The target was a bacteriocin immunity protein from Lactiplantibacillus, or possibly one domain of it. The site was a mostly helical surface with a short loop between its helical stretches, and the binder was a 119-residue nanobody.

Target sequence: MCNVKSEVQGIIQDLYQELAPTAANQEIRAALLKAHQQLKQAPQLDHALIKRLTNDVTYNIFTKQLRLTPTENLLVSELLSVSHRLSA

Starting nanobody: EVQLVESGGGLVQAGGSLRLSCAASGFIGSLGVTGWYRQAPGKQRVVVASINSGGNTNYANSVKGRFTISRDNAKNTVYLQMNSLKPEDTAVYYCARISFFGDSFYFSWGQGTQVTVSS

The two are predicted to dock like this:
């Protein structure tokens, strides 16, 4: 059933675990936790939630000029790829 | 390895309009964030607008309603339409891009283009 939902939940969980609990990462970590909790309550993937999460993450990286580890980069790119597919 | 070239800056009277272009070349991934920063004399470089590969846009509060960011994927170009320009908008405008290539990440800057708004 929701292979895409499971994919997104895995990305969110992994990225939250990878991001160190620093002040610079706090907004992104908070957004990931909120999205995680909201997806648990929904029977189906909420496309708008994923687009908002992806926007919040990428905007924070851009505006704060965050430097990500290779693992974090991969997870963000996967999230952005899913969000792109859902925009179709 | 992404090169960014800005164009479209210049001198304009208050109330006028300009359109900035940011053309990307080199290894341009399909995933990323492109946007504009500006730096006024004696000030820190600050974000103006951004657009991600999913089409989401964000604007600084000082430019909402006056500036519009857009992109043309066929040309690998991002535009900043600046309307109702004010002297406070005078700055060097820099294009910036985050490009994602799997586990790799590049943050690239253009050389900047001067925008001067006279009263």
């Amino acid at each position: 059933m929701c292979n895409v939902k499971s994919e997104v939940q895995g990305i969110i969980q992994d990225l939250y675990q990878e991001l160190a609990p620093t002040a610079a990462n706090q907004e992104i970590r908070a957004a990931l936790l909120k999205a995680h909790q909201q997806l648990k309550q929904a029977p189906q993937l909420d496309h708008a939630l994923i687009k908002r999460l992806t926007n919040d993450v990428t905007y924070n990286i851009f505006t704060k000029q965050l430097r990500l580890t290779p693992t974090e980069n991969l997870l963000v790119s996967e999230l952005l790829s899913v969000s792109h597919r859902l925009s179709a | 390895e992404v090169q960014l070239v800005e164009s479209g800056g210049g001198l304009v009277q208050a109330g006028g309009s300009l359109r900035l272009s940011c053309a990307a070349s080199g290894f341009i991934g399909s995933l990323g964030v492109t946007g504009w920063y500006r730096q006024a004399p004696g000030k820190q470089r600050v974000v103006v607008a951004s657009i991600n590969s999913g089409g989401n846009t964000n604007y600084a509060n000082s430019v909402k309603g006056r500036f519009t960011i857009s992109r043309d994927n066929a040309k690998n170009t991002v535009y900043l339409q600046m309307n109702s320009l004010k002297p406070e908008d005078t700055a060097v405008y820099y294009c910036a891009r985050i490009s994602f290539f799997g586990d790799s990440f590049y943050f690239s800057w253009g050389q900047g283009t001067q925008v001067t708004v006279s009263s």

Every structure and outcome here reflects a computed view of the interface, and none was measured at the bench. Residues are numbered sequentially along each chain, without an antibody numbering scheme. Each round made one or more swaps in the parent, meaning the best design up to that point.

In the starting model, the nanobody gathered V33, Y37, V47, S50, A96, I98 and F107 around the target's F62. From CDR2, N52 and N58 hydrogen-bonded to target T58 and N55, respectively. L31 of CDR1 and F100 of CDR3 lay against target S77 and L80, while F105, further along CDR3, rested on target I61 and N73.

The first mutant was G102F, and its predicted binding was preserved. This CDR3 glycine had only grazed target N73, L74 and S77, and the phenylalanine did no more than brush N73 and L74. The backbone hydrogen bonding to N73 passed from binder D103 to F101 and S104, apparently an even trade. The starting design remained the parent.

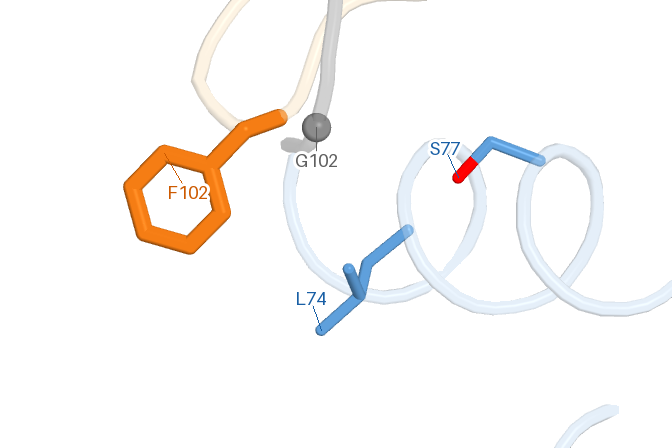
G102F near target L74 and S77, with the old side chain in gray, the new one in orange and target residues in blue. Dashes in these pictures mark polar contacts in a single prediction; the discussion ignores those that don't recur across predictions.

With T34F, the nanobody was predicted to bind far less avidly. T34, in CDR1, had made only glancing contact with target F62, and the variant could not be placed reliably on the target. The ring may have disrupted the nanobody's own packing, though there were no new contacts to judge by. The swap was dropped.

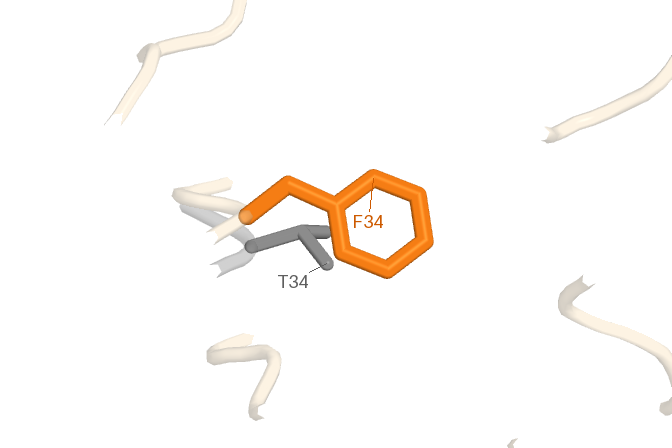
T34F, with no target residue close enough to be drawn.

What happened with V33I was that modelled binding went up. Valine and isoleucine both sat against target T58 and F62, so the extra carbon probably let this CDR1 position fill the same space more snugly. Elsewhere, binder F105 gained contact with target L68, and binder F107 came off F62. The V33I design became the parent.

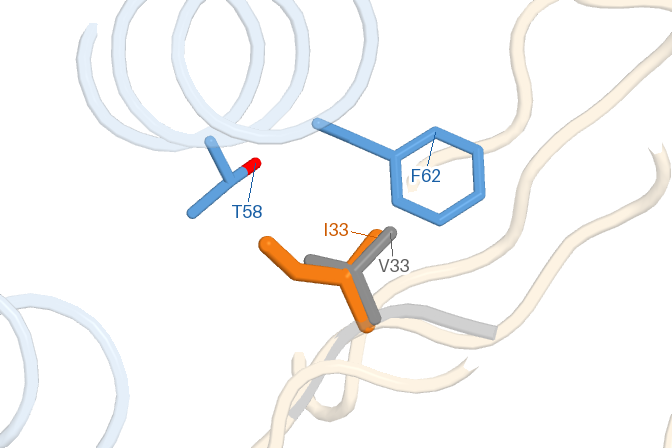
V33I beside target T58 and F62.

For G29P, computed binding stayed put. Neither glycine nor proline at this CDR1 position made lasting contact with the target, and the loop seemed to accept the stiffer residue. The parent was kept.

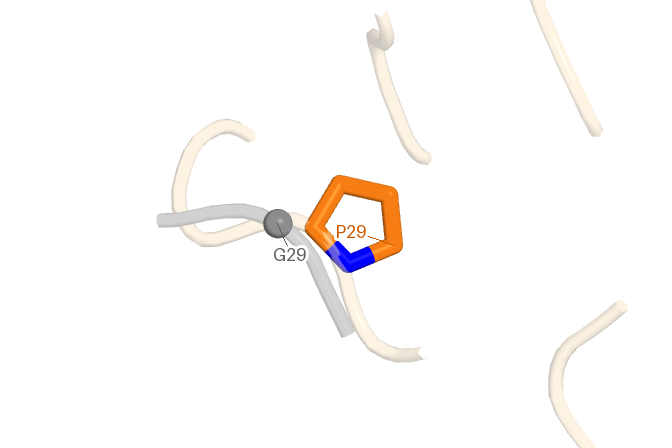
G29P, with no target residue within drawing distance.

Swapped into the parent, Y106T did not appreciably alter predicted binding. Neither side chain at this CDR3 position engaged the target steadily. Nearby, binder G102 gained a backbone hydrogen bond to target L74 while binder F105 slipped off target I61 and L68, changes that may have offset each other. The swap was not carried forward.

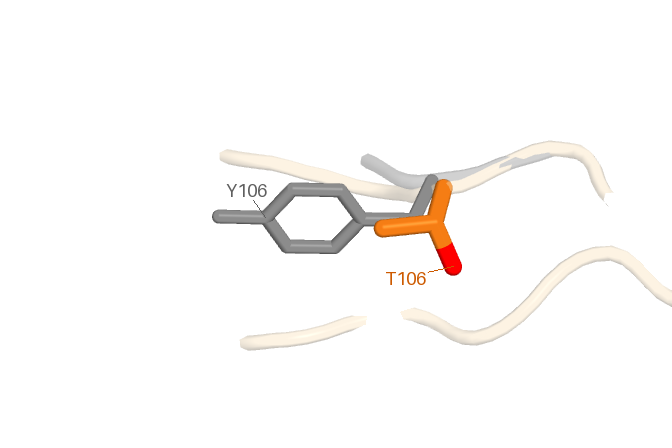
Y106T, with no target residue near enough to appear.

N58M was expected to weaken the complex greatly. The CDR2 asparagine had hydrogen-bonded to target N55 and leaned on target Y59. Methionine still touched both but lost the hydrogen bond, which suggested that this spot needed a polar partner for N55. Binder F105 also exchanged target I61 for R67. The parent kept its asparagine.

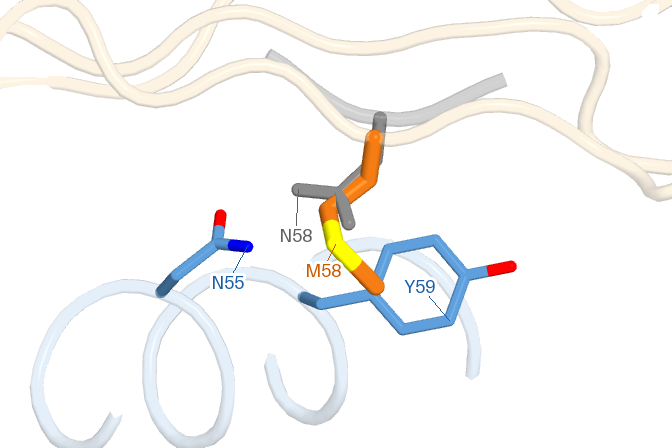
N58M with target N55 and Y59.

The double mutant L31D/I98P had sharply diminished predicted binding and no dependable placement on the target. Binder L31 had covered target S77, L80 and S81, and binder I98 had pressed against target I61 and F62. A charge beside L80 could have been costly, as could a proline distorting the base of CDR3, but the round did not separate them. Both were discarded.

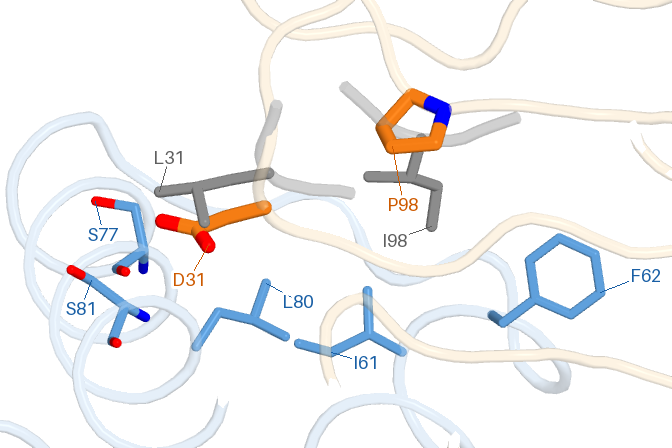
L31D/I98P laid onto the parent's pose, with target I61, F62, S77, L80 and S81.

With F100M/F105W, the nanobody was expected to bind less avidly. M100 kept the phenylalanine's contacts with target V76, S77 and L80 but lost N73. W105 held on to target I61 and N73 while trading L68 for L66, and the backbone bond from binder D103 to N73 disappeared. Either swap might have loosened the fit of CDR3 around N73, and neither was kept.

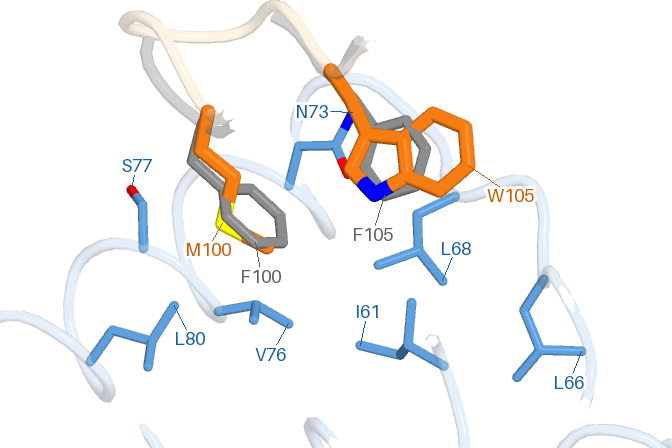
F100M/F105W among target I61, L66, L68, N73, V76, S77 and L80.

What happened with S53W was that computed binding fell steeply. The backbone of this CDR2 serine had hydrogen-bonded to target H84. Tryptophan lay across target L80, S83 and H84 without that bond, and binder F100 and F105 lost touch with target S77 and I61, respectively. The bulky ring probably nudged the nanobody out of its seat. The parent stood.

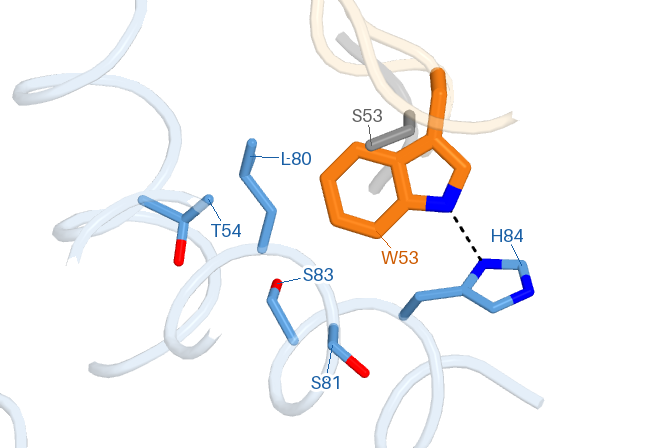
S53W with target T54, L80, S81, S83 and H84.

For G29P/F105Q, predicted binding went up. P29 still had no steady partner on the target. F105 had rested on target I61, L68 and N73, whereas glutamine gave up I61, kept the others and hydrogen-bonded to the backbone of L66 and L68 in the target's loop. Binder F100 picked up target I61 while losing S77, and binder D103 and F107 reached target L74 and R67, respectively. Since G29P alone had made little difference to this same parent, F105Q was the likely cause, its amide satisfying backbone groups that a phenyl ring could not. Both swaps joined V33I in the new parent.

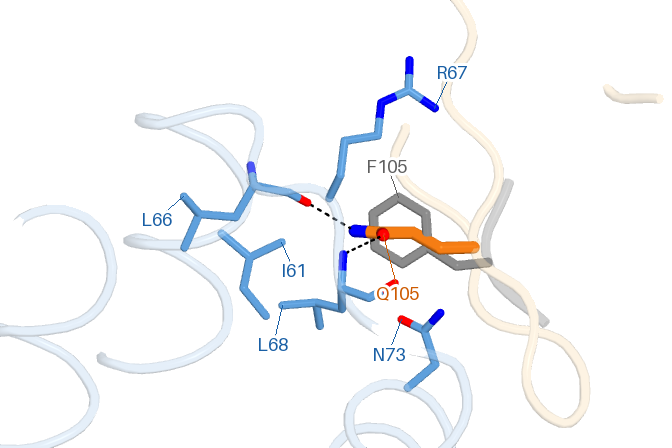
F105Q with target I61, L66, R67, L68 and N73.

Swapped into that parent, Y59R/I98P severely impaired modelled binding, leaving no trustworthy arrangement of the complex. The nanobody's Y59, in CDR2, had only skimmed the target's own Y59, while binder I98 had sat on target I61 and F62. Suspicion fell on I98P, which had also been present in an earlier collapse, although it was never tried alone. The pair was rejected.

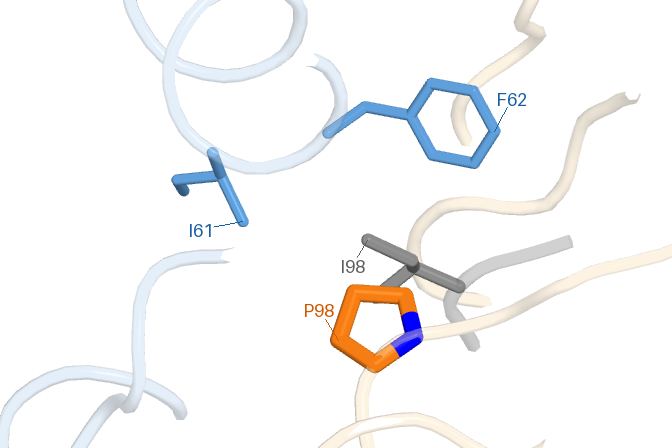
I98P beside target I61 and F62.

G102V/Q105N was expected to weaken the complex. V102 hardly met target N73, much like the glycine before it. N105 kept the hydrogen bonds to the backbone of target L66 and L68, but now met N73 through a backbone hydrogen bond instead of packing. Binder F100 lost target I61 and binder D103 lost target N73 and L74, although other CDR3 contacts formed. The shorter amide may have pulled the loop into a poorer fit, but the valine could not be ruled out. The parent was unchanged.

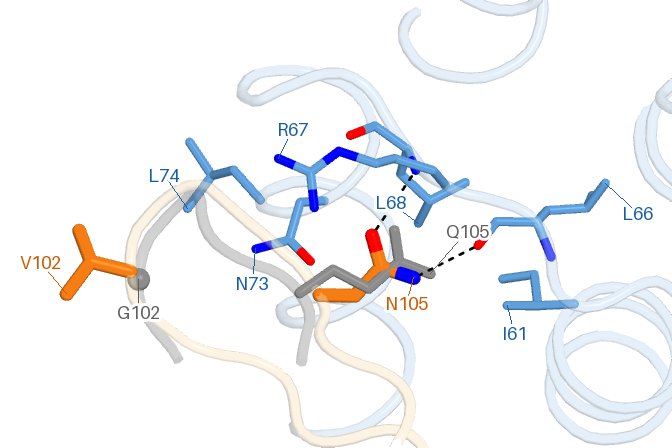
G102V/Q105N with target I61, L66, R67, L68, N73 and L74.

In mutant Q105I, predicted binding was diminished. Isoleucine, which has no polar side-chain group, lost the bonds to target L66 and L68 and retained only the contact with N73. A new backbone bond from binder G54 to target S87 evidently did not compensate. This supported a role for the glutamine's amide, and Q105 stayed.

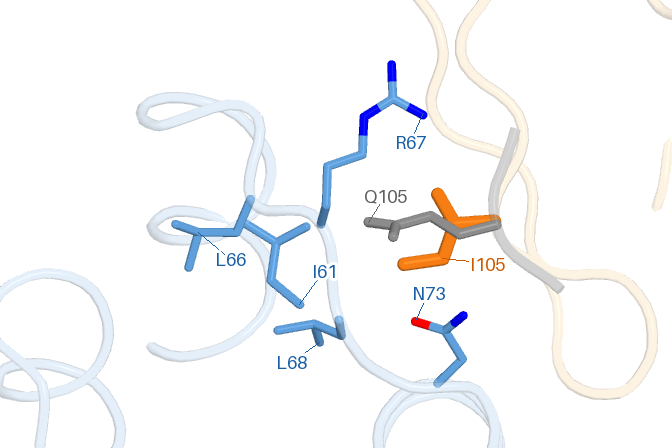
Q105I with target I61, L66, R67, L68 and N73.

With G102P, the nanobody was predicted to bind much as before. Proline made only passing contact with target N73 and L74. As with G102F, the backbones of binder F101 and S104 took over the bonding to N73 from D103, which also came away from target P70 and L74. The swap was not adopted.

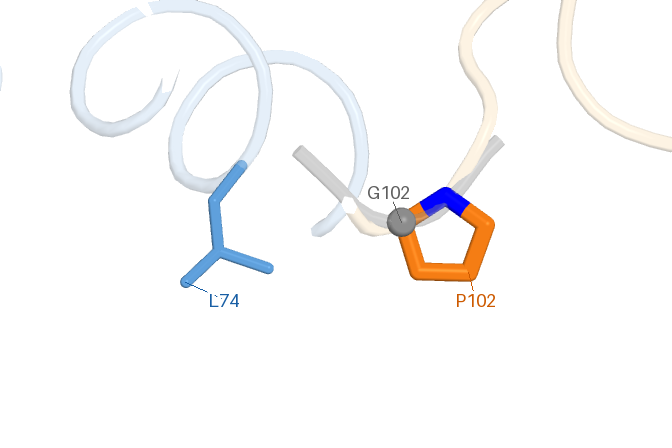
G102P next to target L74.

What happened with G102S was that modelled binding rose. Where glycine had scarcely reached the target, serine used its backbone to hydrogen-bond to target N73 and to the backbone of L74. Binder S104 also bonded to N73 and binder F100 regained target S77, while binder D103 let go of N73 and L74. Because the new bonds came from the main chain, serine probably favored a loop shape that phenylalanine, valine and proline had not. G102S was taken into the parent.

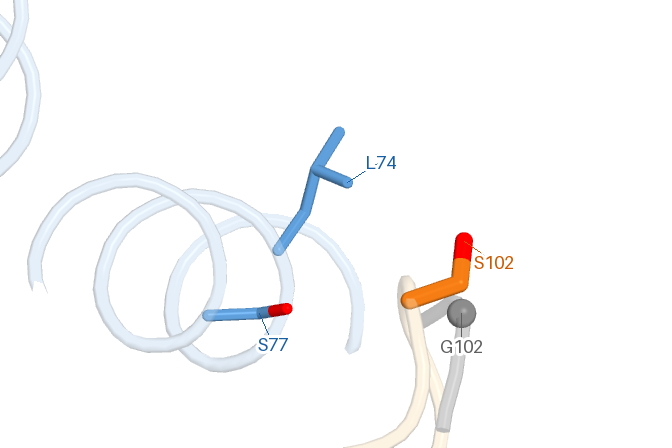
G102S near target L74 and S77.

For G35W/F100H, computed binding dropped a long way, and the variant found no convincing position on the target. Binder G35 had sat at the edge of contact with target F62, where there may have been no room for tryptophan. Binder F100 had spanned target I61, L68, V76, S77 and L80, a largely hydrophobic patch probably less suited to histidine. Either swap could have been responsible, and both were dropped.

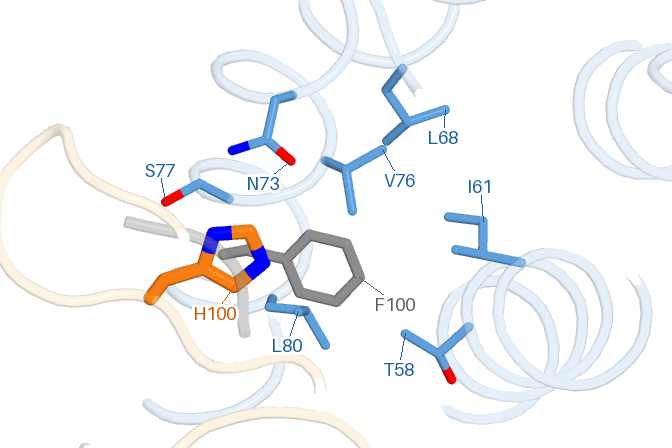
F100H laid onto the parent's pose, with target T58, I61, L68, N73, V76, S77 and L80.

The best design overall was G29P/V33I/G102S/F105Q. It was predicted to bind far better than the starting nanobody, with a confidently modelled interface.

Final nanobody: EVQLVESGGGLVQAGGSLRLSCAASGFIPSLGITGWYRQAPGKQRVVVASINSGGNTNYANSVKGRFTISRDNAKNTVYLQMNSLKPEDTAVYYCARISFFSDSQYFSWGQGTQVTVSS

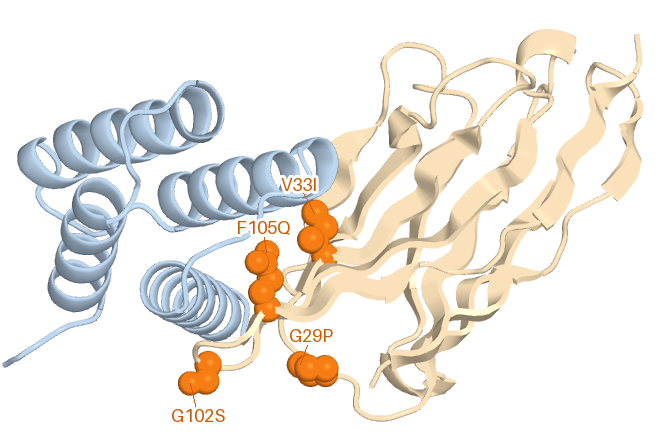
The whole final complex, with the target in pale blue, the nanobody in pale orange and the side chains that differ from the start as orange spheres.

The predictions favored a binder that enclosed target F62 in a close, mostly hydrophobic pocket, built here from I33, Y37, V47, S50, A96 and I98, with isoleucine preferred over valine at 33. Next to it, binder L31 and F100 covered the patch around target L80, and no variant that replaced either fared well, though each carried a second swap. Around this core, the models preferred well-placed polar groups on the binder: asparagine at 58 for target N55, glutamine at 105 for the backbone of target L66 and L68, and serine at 102, where the main chain met target N73 and L74.

Binder positions 29 and 106 tolerated the swaps tried there. The predictions argued against large aromatics at binder positions 34 and 53, and against replacing the amides at 58 and 105 with hydrophobic side chains. Less certainly, because they were seen only in pairs, they also disfavored proline at 98, aspartate at 31 and tryptophan at 35.